The target was a DUF1840 domain-containing protein from Burkholderiaceae.

Target sequence: MVVTFRSSAAPDIVMLRDLAHYLLGLVGKTLDVRGVILADELPGAITRLEQAIREDTARENAHERSTRMLHTDDPPHPGELAQRAWPLLDMMREACKQGRNVMWVM

Starting antibody Fv, with VH and VL each numbered sequentially: VH: EVQLVQSGAEVKKPGSSVKVSCKASGGSSRIYIISWVRQAPGQGLEWMGGIFAEFGEANYAQKFQGRVTITADESTSTAYMELSSLRSEDTAVYYCAREDILAPDSHSWGQGTLVTVSS VL: NFMLTQPHSVSESPGKTVTISCTRSSGDIENYYVYWYQQRPGSAPTTVIYRNYYRASGVPDRFSGSIDSSSNSASLTISGLKTEDEADYYCQSDGEEQLSQVFGGGTKLTVL

Predicted complex (target, then binder):
Amino acid sequence: MVVTFRSSAAPDIVMLRDLAHYLLGLVGKTLDVRGVILADELPGAITRLEQAIREDTARENAHERSTRMLHTDDPPHPGELAQRAWPLLDMMREACKQGRNVMWVM
Amino acid sequence: EVQLVQSGAEVKKPGSSVKVSCKASGGSSRIYIISWVRQAPGQGLEWMGGIFAEFGEANYAQKFQGRVTITADESTSTAYMELSSLRSEDTAVYYCAREDILAPDSHSWGQGTLVTVSS
Amino acid sequence: NFMLTQPHSVSESPGKTVTISCTRSSGDIENYYVYWYQQRPGSAPTTVIYRNYYRASGVPDRFSGSIDSSSNSASLTISGLKTEDEADYYCQSDGEEQLSQVFGGGTKLTVL
Repeated sequence: MVVTFRSSAAPDIVMLRDLAHYLLGLVGKTLDVRGVILADELPGAITRLEQAIREDTARENAHERSTRMLHTDDPPHPGELAQRAWPLLDMMREACKQGRNVMWVM
Repeated sequence: EVQLVQSGAEVKKPGSSVKVSCKASGGSSRIYIISWVRQAPGQGLEWMGGIFAEFGEANYAQKFQGRVTITADESTSTAYMELSSLRSEDTAVYYCAREDILAPDSHSWGQGTLVTVSS
Repeated sequence: NFMLTQPHSVSESPGKTVTISCTRSSGDIENYYVYWYQQRPGSAPTTVIYRNYYRASGVPDRFSGSIDSSSNSASLTISGLKTEDEADYYCQSDGEEQLSQVFGGGTKLTVL
């Protein structure tokens, strides 16, 4: 089952239900048949999502360094959450800039 | 509470078009769905299509695809349904219904618009 | 797509309780909203229950909605039945495509 995120500020985003449920949970929303992140909620939601992404990325890079041992001075890389959440984060940032809501429908 | 007022009854000839309006009053949300539902004489309710008002994007029942156009004008709080290539079997009462996504207890129906298609 | 099946008619005496069922033929009913509408002859439908369980504004608390996941069905229950409850009742649920809706065939409630 898929969830479609929509905003007048950006193209639609389609993702699987489990990812949508997880990302909405990070920003303090519960997945339902349909719902909204209001424009005035977006600054806080963006901050929460960015924080979760930073924490996930730090955990993944710390684990990789621990298992690879210090063979190179590799720069940090984006974690899996950063890559999978990026389309929604980008939509939320653009909607916030334009004062627009973000809606989802199942 | 949101009240929906529809345009008046119409008598149309086969092959023509009808455009029914649905004006909302008393609503404060801009995040709502308008659905268009018809009821032929003695029959049940039949979904024709709907629109997310904020986006102006509509979806239609396959039966009406190509003949129906649903639009919304946020500035006037009015939705429209236009049905083309009318036939006698399109004689029905046409209803609009509205759901505010953040205030779903205000889900309401218009009074209905009788469209009669005859020669 | 899918069907919502309602009994064609139900009847019961004033003061009693009636339950009208609405069975979804495919897709888990708990993943979608169910609405219940009342329609008196010659009148527009009015919303009784929205989003499975909740009474619309002005609807008496003797009306209630429920979901039974095991039978993939919704129910409208009317207790303390009154003669003015005599009407057609429709369930409606979301389709699998965005905005799409499916209506049950309607149930005529007679109060004897």

All structures and effects on binding described here came from computational prediction, not from laboratory measurement.

## Trial 1: VH Glu99

Checked in silico, VH p.Glu99Met looked like a large downgrade, and the starting design remained the running best. The CDR-H3 glutamate had formed a salt bridge with target Arg34, whereas the methionine variant could not be placed reliably on the target. Methionine is uncharged, so losing the charge pair was the likely cause.

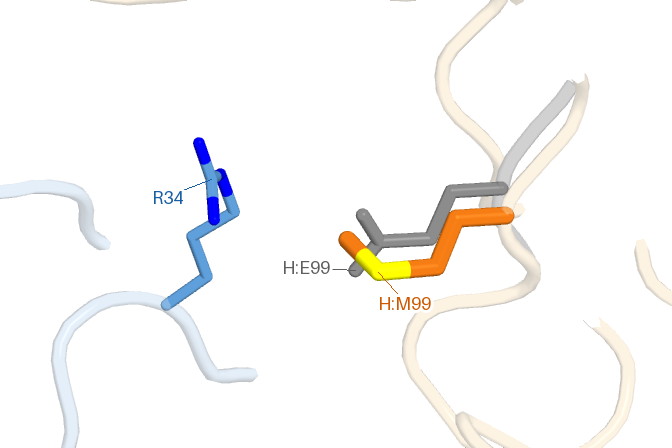
VH p.Glu99Met beside target Arg34, with the old side chain in gray, the new one in orange and the target in blue. In every panel, a dashed line is a polar contact in that particular model; only those that persist from model to model count as bonds in the text.

## Trial 2: VH Ile31 and Phe55

For the variant with VH p.Ile31Asn and VH p.Phe55Leu, binding was expected to be stronger than the running best's, and both changes were carried forward. In CDR-H1, asparagine kept isoleucine's contact with target Val36 and turned a packing contact with target Asn101 into a hydrogen bond. In CDR-H2, leucine lay against target Arg6, Ser7, Ser8 and Met103, as phenylalanine had. VH Glu54 also gained a hydrogen bond to target Asn101. Better polar pairing may have helped, but neither change was tested alone.

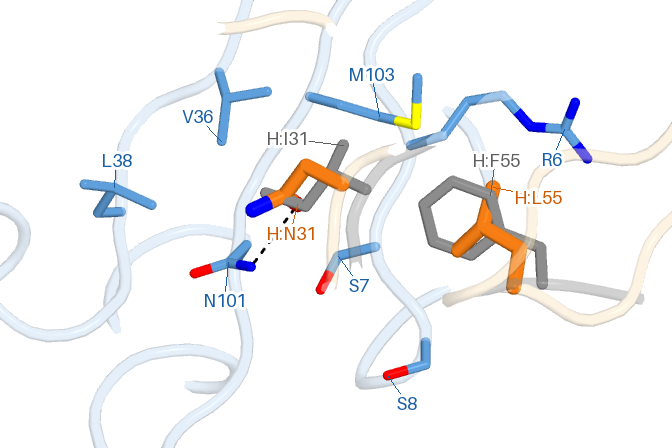
VH p.Ile31Asn and p.Phe55Leu among target Arg6, Ser7, Ser8, Val36, Asn101 and Met103.

## Trial 3: VH Arg30

Applied to this binder, VH p.Arg30Ser was predicted to be roughly neutral for binding and was not retained. Serine removed a CDR-H1 positive charge near target Arg100 and only grazed target Asn101, which lost its hydrogen bond with VH Asn31. Relief of repulsion may have offset that loss, or both effects may have been minor.

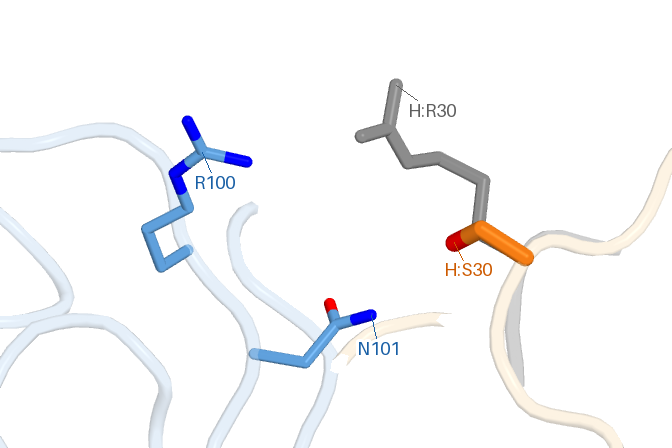
VH p.Arg30Ser near target Arg100 and Asn101.

## Trial 4: VH Glu54

In silico, VH p.Glu54Leu looked like a severe downgrade and was discarded. The CDR-H2 glutamate had rested against target Asn101 and hydrogen-bonded to it; with leucine, no dependable complex emerged. A hydrocarbon side chain cannot hydrogen-bond to an amide, which may explain the poor match.

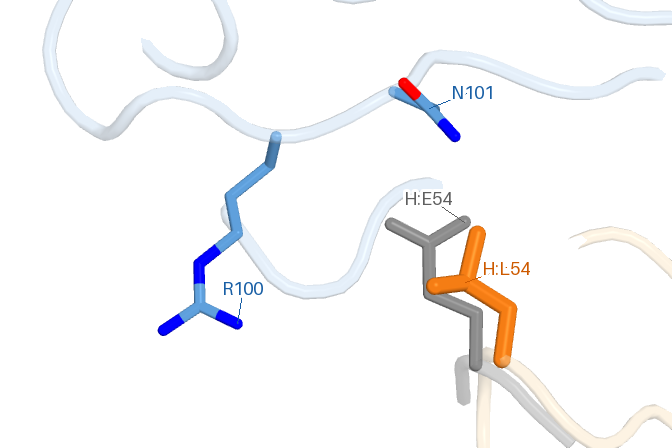
VH p.Glu54Leu near target Arg100 and Asn101.

## Trial 5: VH Leu55

The VH p.Leu55Gln variant was expected to bind far more weakly than the running best, so leucine stayed. It had covered target Arg6, Ser7, Ser8 and Met103, while the glutamine variant's placement was uncertain. Although partly polar, this patch seemed to prefer a nonpolar partner, perhaps because of the methionine and the aliphatic stem of the arginine.

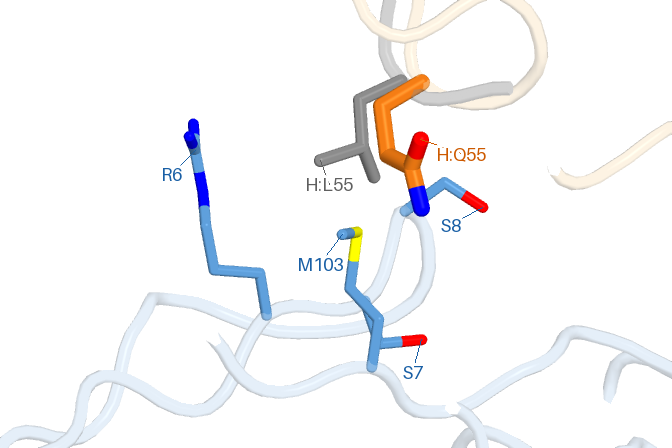
VH p.Leu55Gln, overlaid on the earlier pose, with target Arg6, Ser7, Ser8 and Met103.

## Trial 6: VH Glu99 and VL Arg51

Together, VH p.Glu99Gln and VL p.Arg51His were predicted to be highly detrimental to binding, and neither was kept. Target Arg34 had been salt-bridged to the VH glutamate and close to the like charge of the CDR-L2 arginine. The variant gave no trustworthy binding geometry. Losing the bridge plausibly outweighed any reduced repulsion, though the two effects could not be separated.

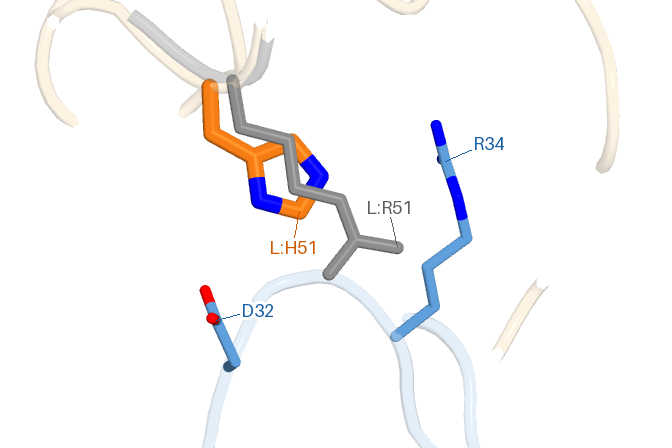
VL p.Arg51His, overlaid on the earlier pose, with target Asp32 and Arg34.

## Trial 7: VH Ser29 and VL Asp28

Checked computationally, VH p.Ser29Phe with VL p.Asp28Ser looked like a major downgrade, and both were dropped. Neither position touched the target consistently before or after. Elsewhere, VH Asn31 lost contact with target Val36 and VH Ile101 with target Arg34, while VH Glu54 gained a hydrogen bond to the backbone of target Asn101. Direct contacts did not explain the result; altered loop shapes were one possibility.

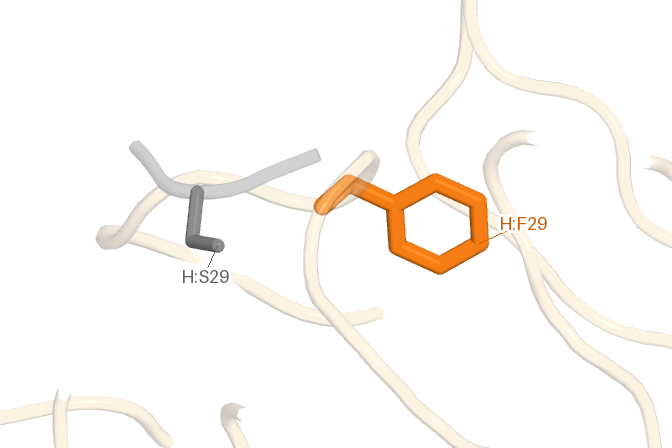
VH p.Ser29Phe, with the old binder overlaid on the new pose and no target residue close enough to draw.

## Trial 8: VH Ile101

For VH p.Ile101Val, binding was expected to be weaker than the running best's, and isoleucine was retained. Both side chains sat against target Arg34, Gly35 and Val36 from CDR-H3. The contact partners therefore did not explain the difference, although valine, one carbon smaller, may have filled the space less completely.

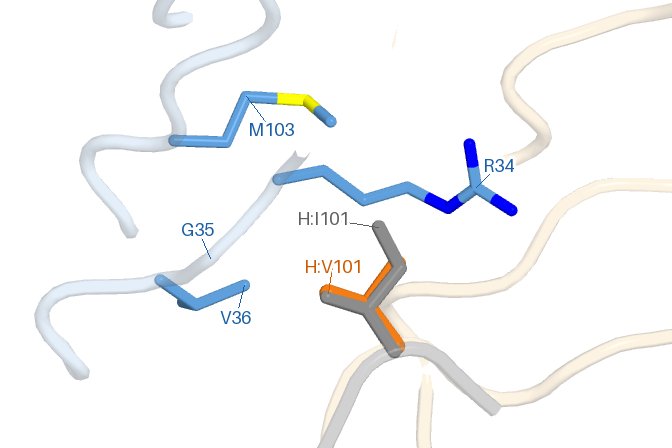
VH p.Ile101Val with target Arg34, Gly35, Val36 and Met103.

## Trial 9: VH Glu99 and Leu102

The combination of VH p.Glu99Ile and VH p.Leu102Ile was predicted to harm binding greatly and was rejected. The glutamate had paired with target Arg34, and the leucine had touched target Val36 and Leu38; the variant had no well-defined position on the target. This fitted a need for the salt bridge, but added β-branching in CDR-H3 could also have contributed.

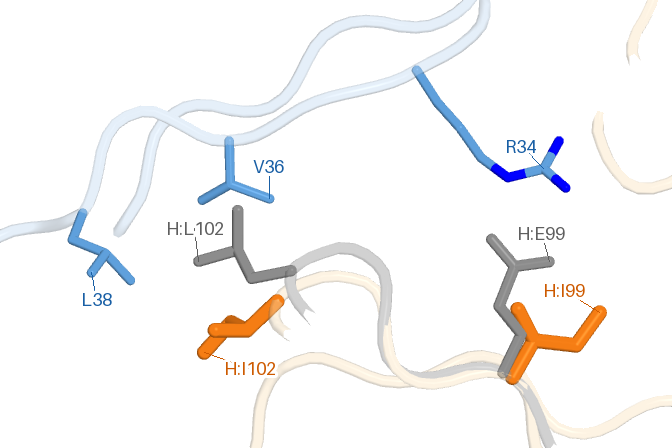
VH p.Glu99Ile and p.Leu102Ile, overlaid on the earlier pose, with target Arg34, Val36 and Leu38.

## Trial 10: VH Phe52 and Glu99

Modelled together, VH p.Phe52His and VH p.Glu99Asp looked like a large downgrade, leaving the running best unchanged. The CDR-H2 phenylalanine had lain against target Arg6, Met103 and Val105, and the glutamate had bridged to target Arg34. No reliable arrangement was found for the variant. Histidine may have been too polar, or aspartate too short despite its conserved charge, or both.

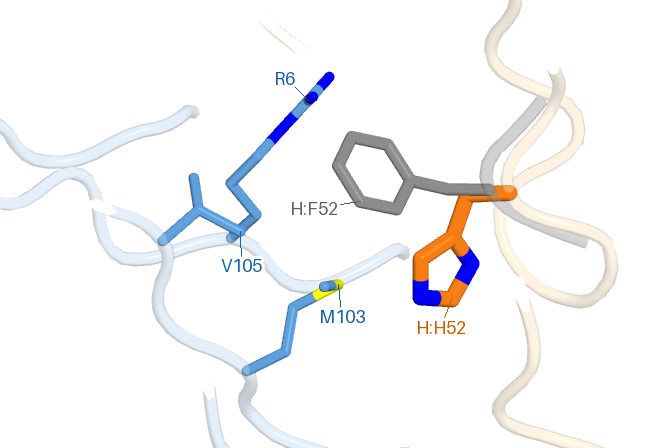
VH p.Phe52His, overlaid on the earlier pose, with target Arg6, Met103 and Val105.

## Trial 11: VL Asn31

With VL p.Asn31Asp, binding was expected to be on par with the running best's, and the change was not adopted. The CDR-L1 asparagine had contacted target Met1 and hydrogen-bonded to target Arg17. Aspartate formed a salt bridge with that arginine but lost the methionine contact, apparently an even exchange.

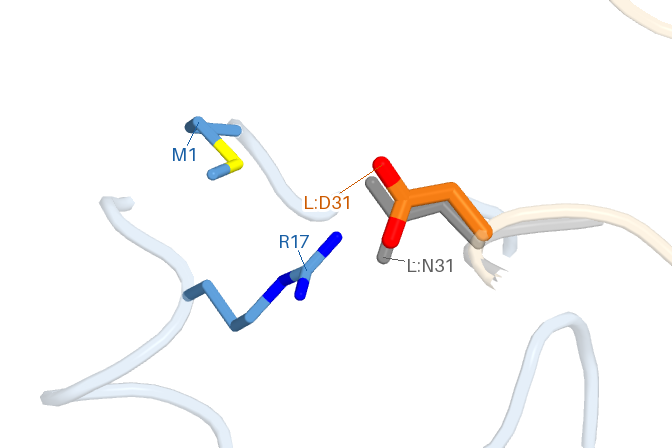
VL p.Asn31Asp with target Met1 and Arg17.

## Trial 12: VH Ile101

Applied to the running best, VH p.Ile101Glu was predicted to be strongly detrimental to binding and was discarded. Glutamate still touched target Gly35 and Val36 and added a hydrogen bond to the glycine backbone, but lacked isoleucine's contact with target Arg34. VH Leu102 also lost contact with target Val36, and VH Asn31 its hydrogen bond to target Asn101. The new bond probably could not repay the cost of putting a charge where nonpolar packing had been.

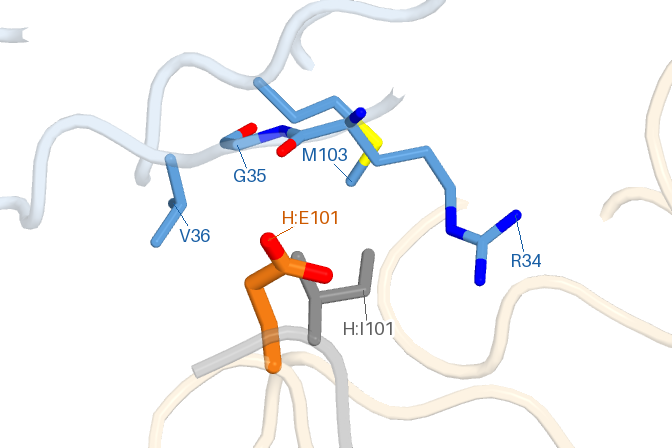
VH p.Ile101Glu with target Arg34, Gly35, Val36 and Met103.

## Trial 13: VH Leu55

Checked in silico, VH p.Leu55Lys looked like a steep downgrade and was not kept. Leucine's fit against target Arg6, Ser7, Ser8 and Met103 gave way to an uncertain complex. Lysine may have been repelled by the arginine, but neutral glutamine had also fared badly, making lost hydrophobic packing the simpler shared explanation.

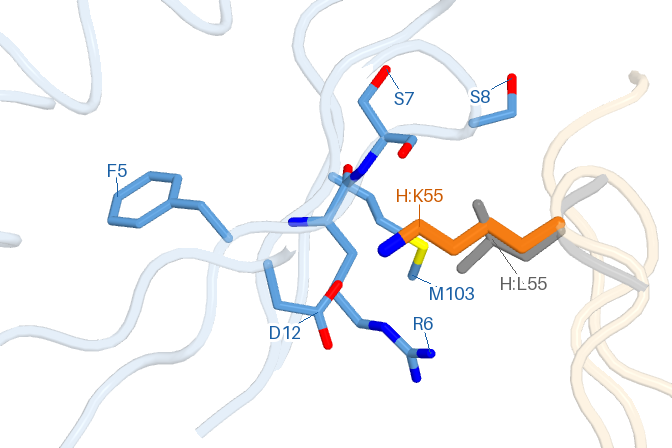
VH p.Leu55Lys, overlaid on the earlier pose, with target Arg6, Ser7, Ser8, Asp12 and Met103.

## Trial 14: VH Glu57

The VH p.Glu57Asp variant was expected to bind more strongly than the running best and replaced it. This CDR-H2 position kept its salt bridge with target Arg6, and aspartate additionally nestled against that residue. The shorter side chain may have allowed a snugger charge pair with less flexibility to lose on binding.

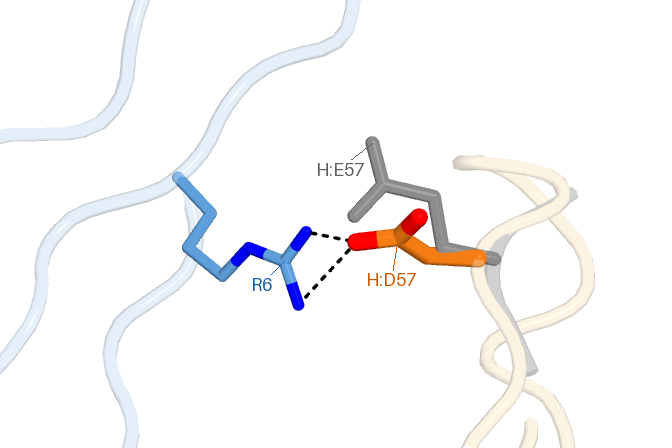
VH p.Glu57Asp beside target Arg6.

## Trial 15: VH Leu102

In this binder, VH p.Leu102Ala was predicted to be beneficial for binding and was carried forward. Alanine kept leucine's contact with target Leu38 but no longer reached target Val36. VH Arg30 and VH Glu54 gained hydrogen bonds to the backbones of target Gly99 and Asn101, respectively, and VH Ile101 reached target Met103. Hydrogen bonds from VH Asn31 to target Asn101 and from VL Gln98 to target Thr4 were lost. The smaller side chain may have let the VH loops settle more favorably.

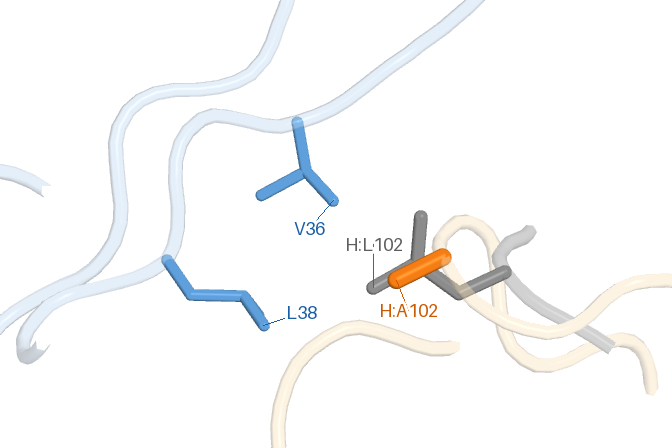
VH p.Leu102Ala with target Val36 and Leu38.

## Trial 16: VL Asp94

When modelled, VL p.Asp94Arg looked like a severe downgrade and was rejected. The CDR-L3 aspartate had joined VH Glu99 in salt-bridging target Arg34, and the arginine variant could not be positioned with any certainty. The charge reversal presumably replaced attraction with repulsion while adding bulk.

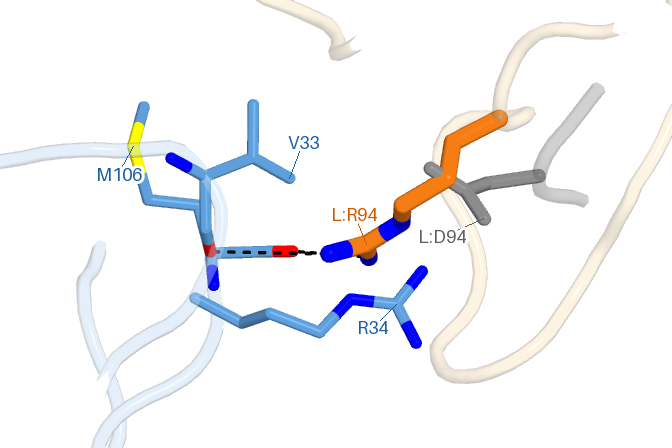
VL p.Asp94Arg with target Val33, Arg34 and Met106.

## Trial 17: VH Glu54 and VL Tyr32

For VH p.Glu54Ser with VL p.Tyr32Ile, binding was expected to be much weaker than the running best's, and neither change was retained. The glutamate had hydrogen-bonded to the side chain and backbone of target Asn101, whereas the CDR-L1 tyrosine had only brushed target Val33. Neither replacement made a lasting contact. VH Arg30 lost its bond to target Gly99, although VH Asn31 regained its bond to target Asn101. Trial 4 made the glutamate the likelier cause, without excluding the tyrosine.

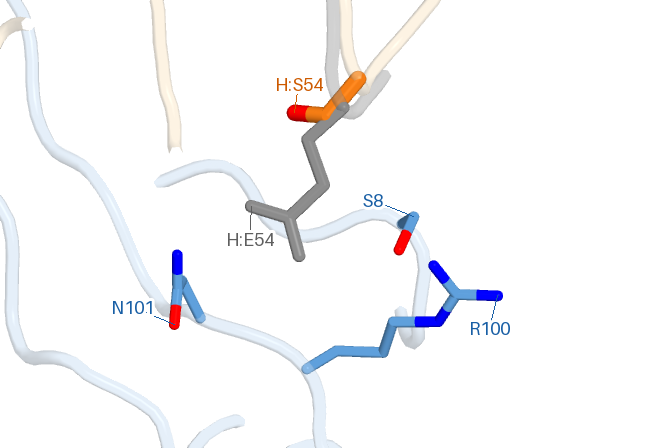
VH p.Glu54Ser with target Ser8, Arg100 and Asn101.

## Trial 18: VH Asp57 and Ala102

Applied jointly, VH p.Asp57Thr and VH p.Ala102Leu were predicted to be detrimental to binding and were dropped. Threonine offered target Arg6 a hydrogen bond in place of a salt bridge and packing. Leucine recovered target Val36, and hydrogen bonds formed from VH Asn31 to target Asn101 and from VL Asn31 to target Arg17, but the contacts gained in trial 15 disappeared. Restoring leucine probably accounted for at least part of the decline, leaving threonine's share unresolved.

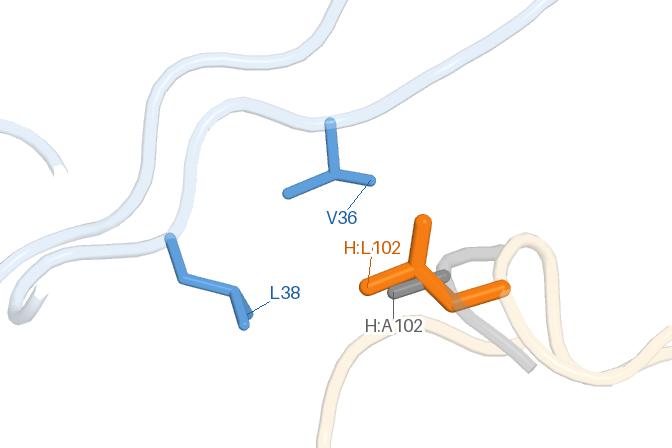
VH p.Ala102Leu with target Val36 and Leu38.

## Final design and target preferences

The overall best design came from trial 15. It carried VH p.Ile31Asn, p.Phe55Leu, p.Glu57Asp and p.Leu102Ala with VL unchanged, and was predicted to bind far better than the starting design, with a confidently modelled interface.

Final sequence: VH: EVQLVQSGAEVKKPGSSVKVSCKASGGSSRNYIISWVRQAPGQGLEWMGGIFAELGDANYAQKFQGRVTITADESTSTAYMELSSLRSEDTAVYYCAREDIAAPDSHSWGQGTLVTVSS VL: NFMLTQPHSVSESPGKTVTISCTRSSGDIENYYVYWYQQRPGSAPTTVIYRNYYRASGVPDRFSGSIDSSSNSASLTISGLKTEDEADYYCQSDGEEQLSQVFGGGTKLTVL

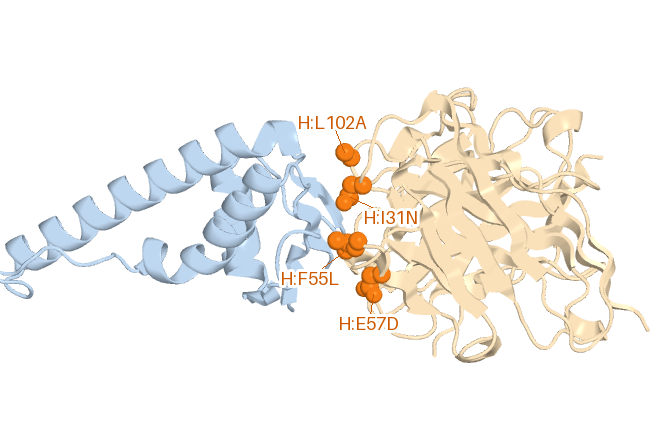
The final complex, with the target in pale blue, the binder in pale orange and side chains that differ from the start as orange spheres.

The predictions favored a binder that surrounded target Arg34 with the acidic VH Glu99 and VL Asp94, supported by VH Ile33, VL Tyr33 and VL Tyr35, which were never varied. They also favored a short acid at VH 57 for target Arg6 and a hydrogen-bonding glutamate at VH 54 for target Asn101.

Nonpolar side chains carried much of the remaining interface: VH Leu55 over target Arg6 to Ser8 and Met103, VH Ile101 along target Arg34 to Val36, and VH Phe52, never changed alone, against target Met103 and Val105. The preferred size depended on the site, with isoleucine favored over valine at VH 101 but alanine over leucine at VH 102. VH 30 tolerated serine and VL 31 aspartate, without predicted gain.

The predictions disfavored removing or reversing the negative charges around target Arg34, replacing VH Glu54, and putting polar or charged side chains at VH 55 or a charge at VH 101, even when that charge brought a new hydrogen bond.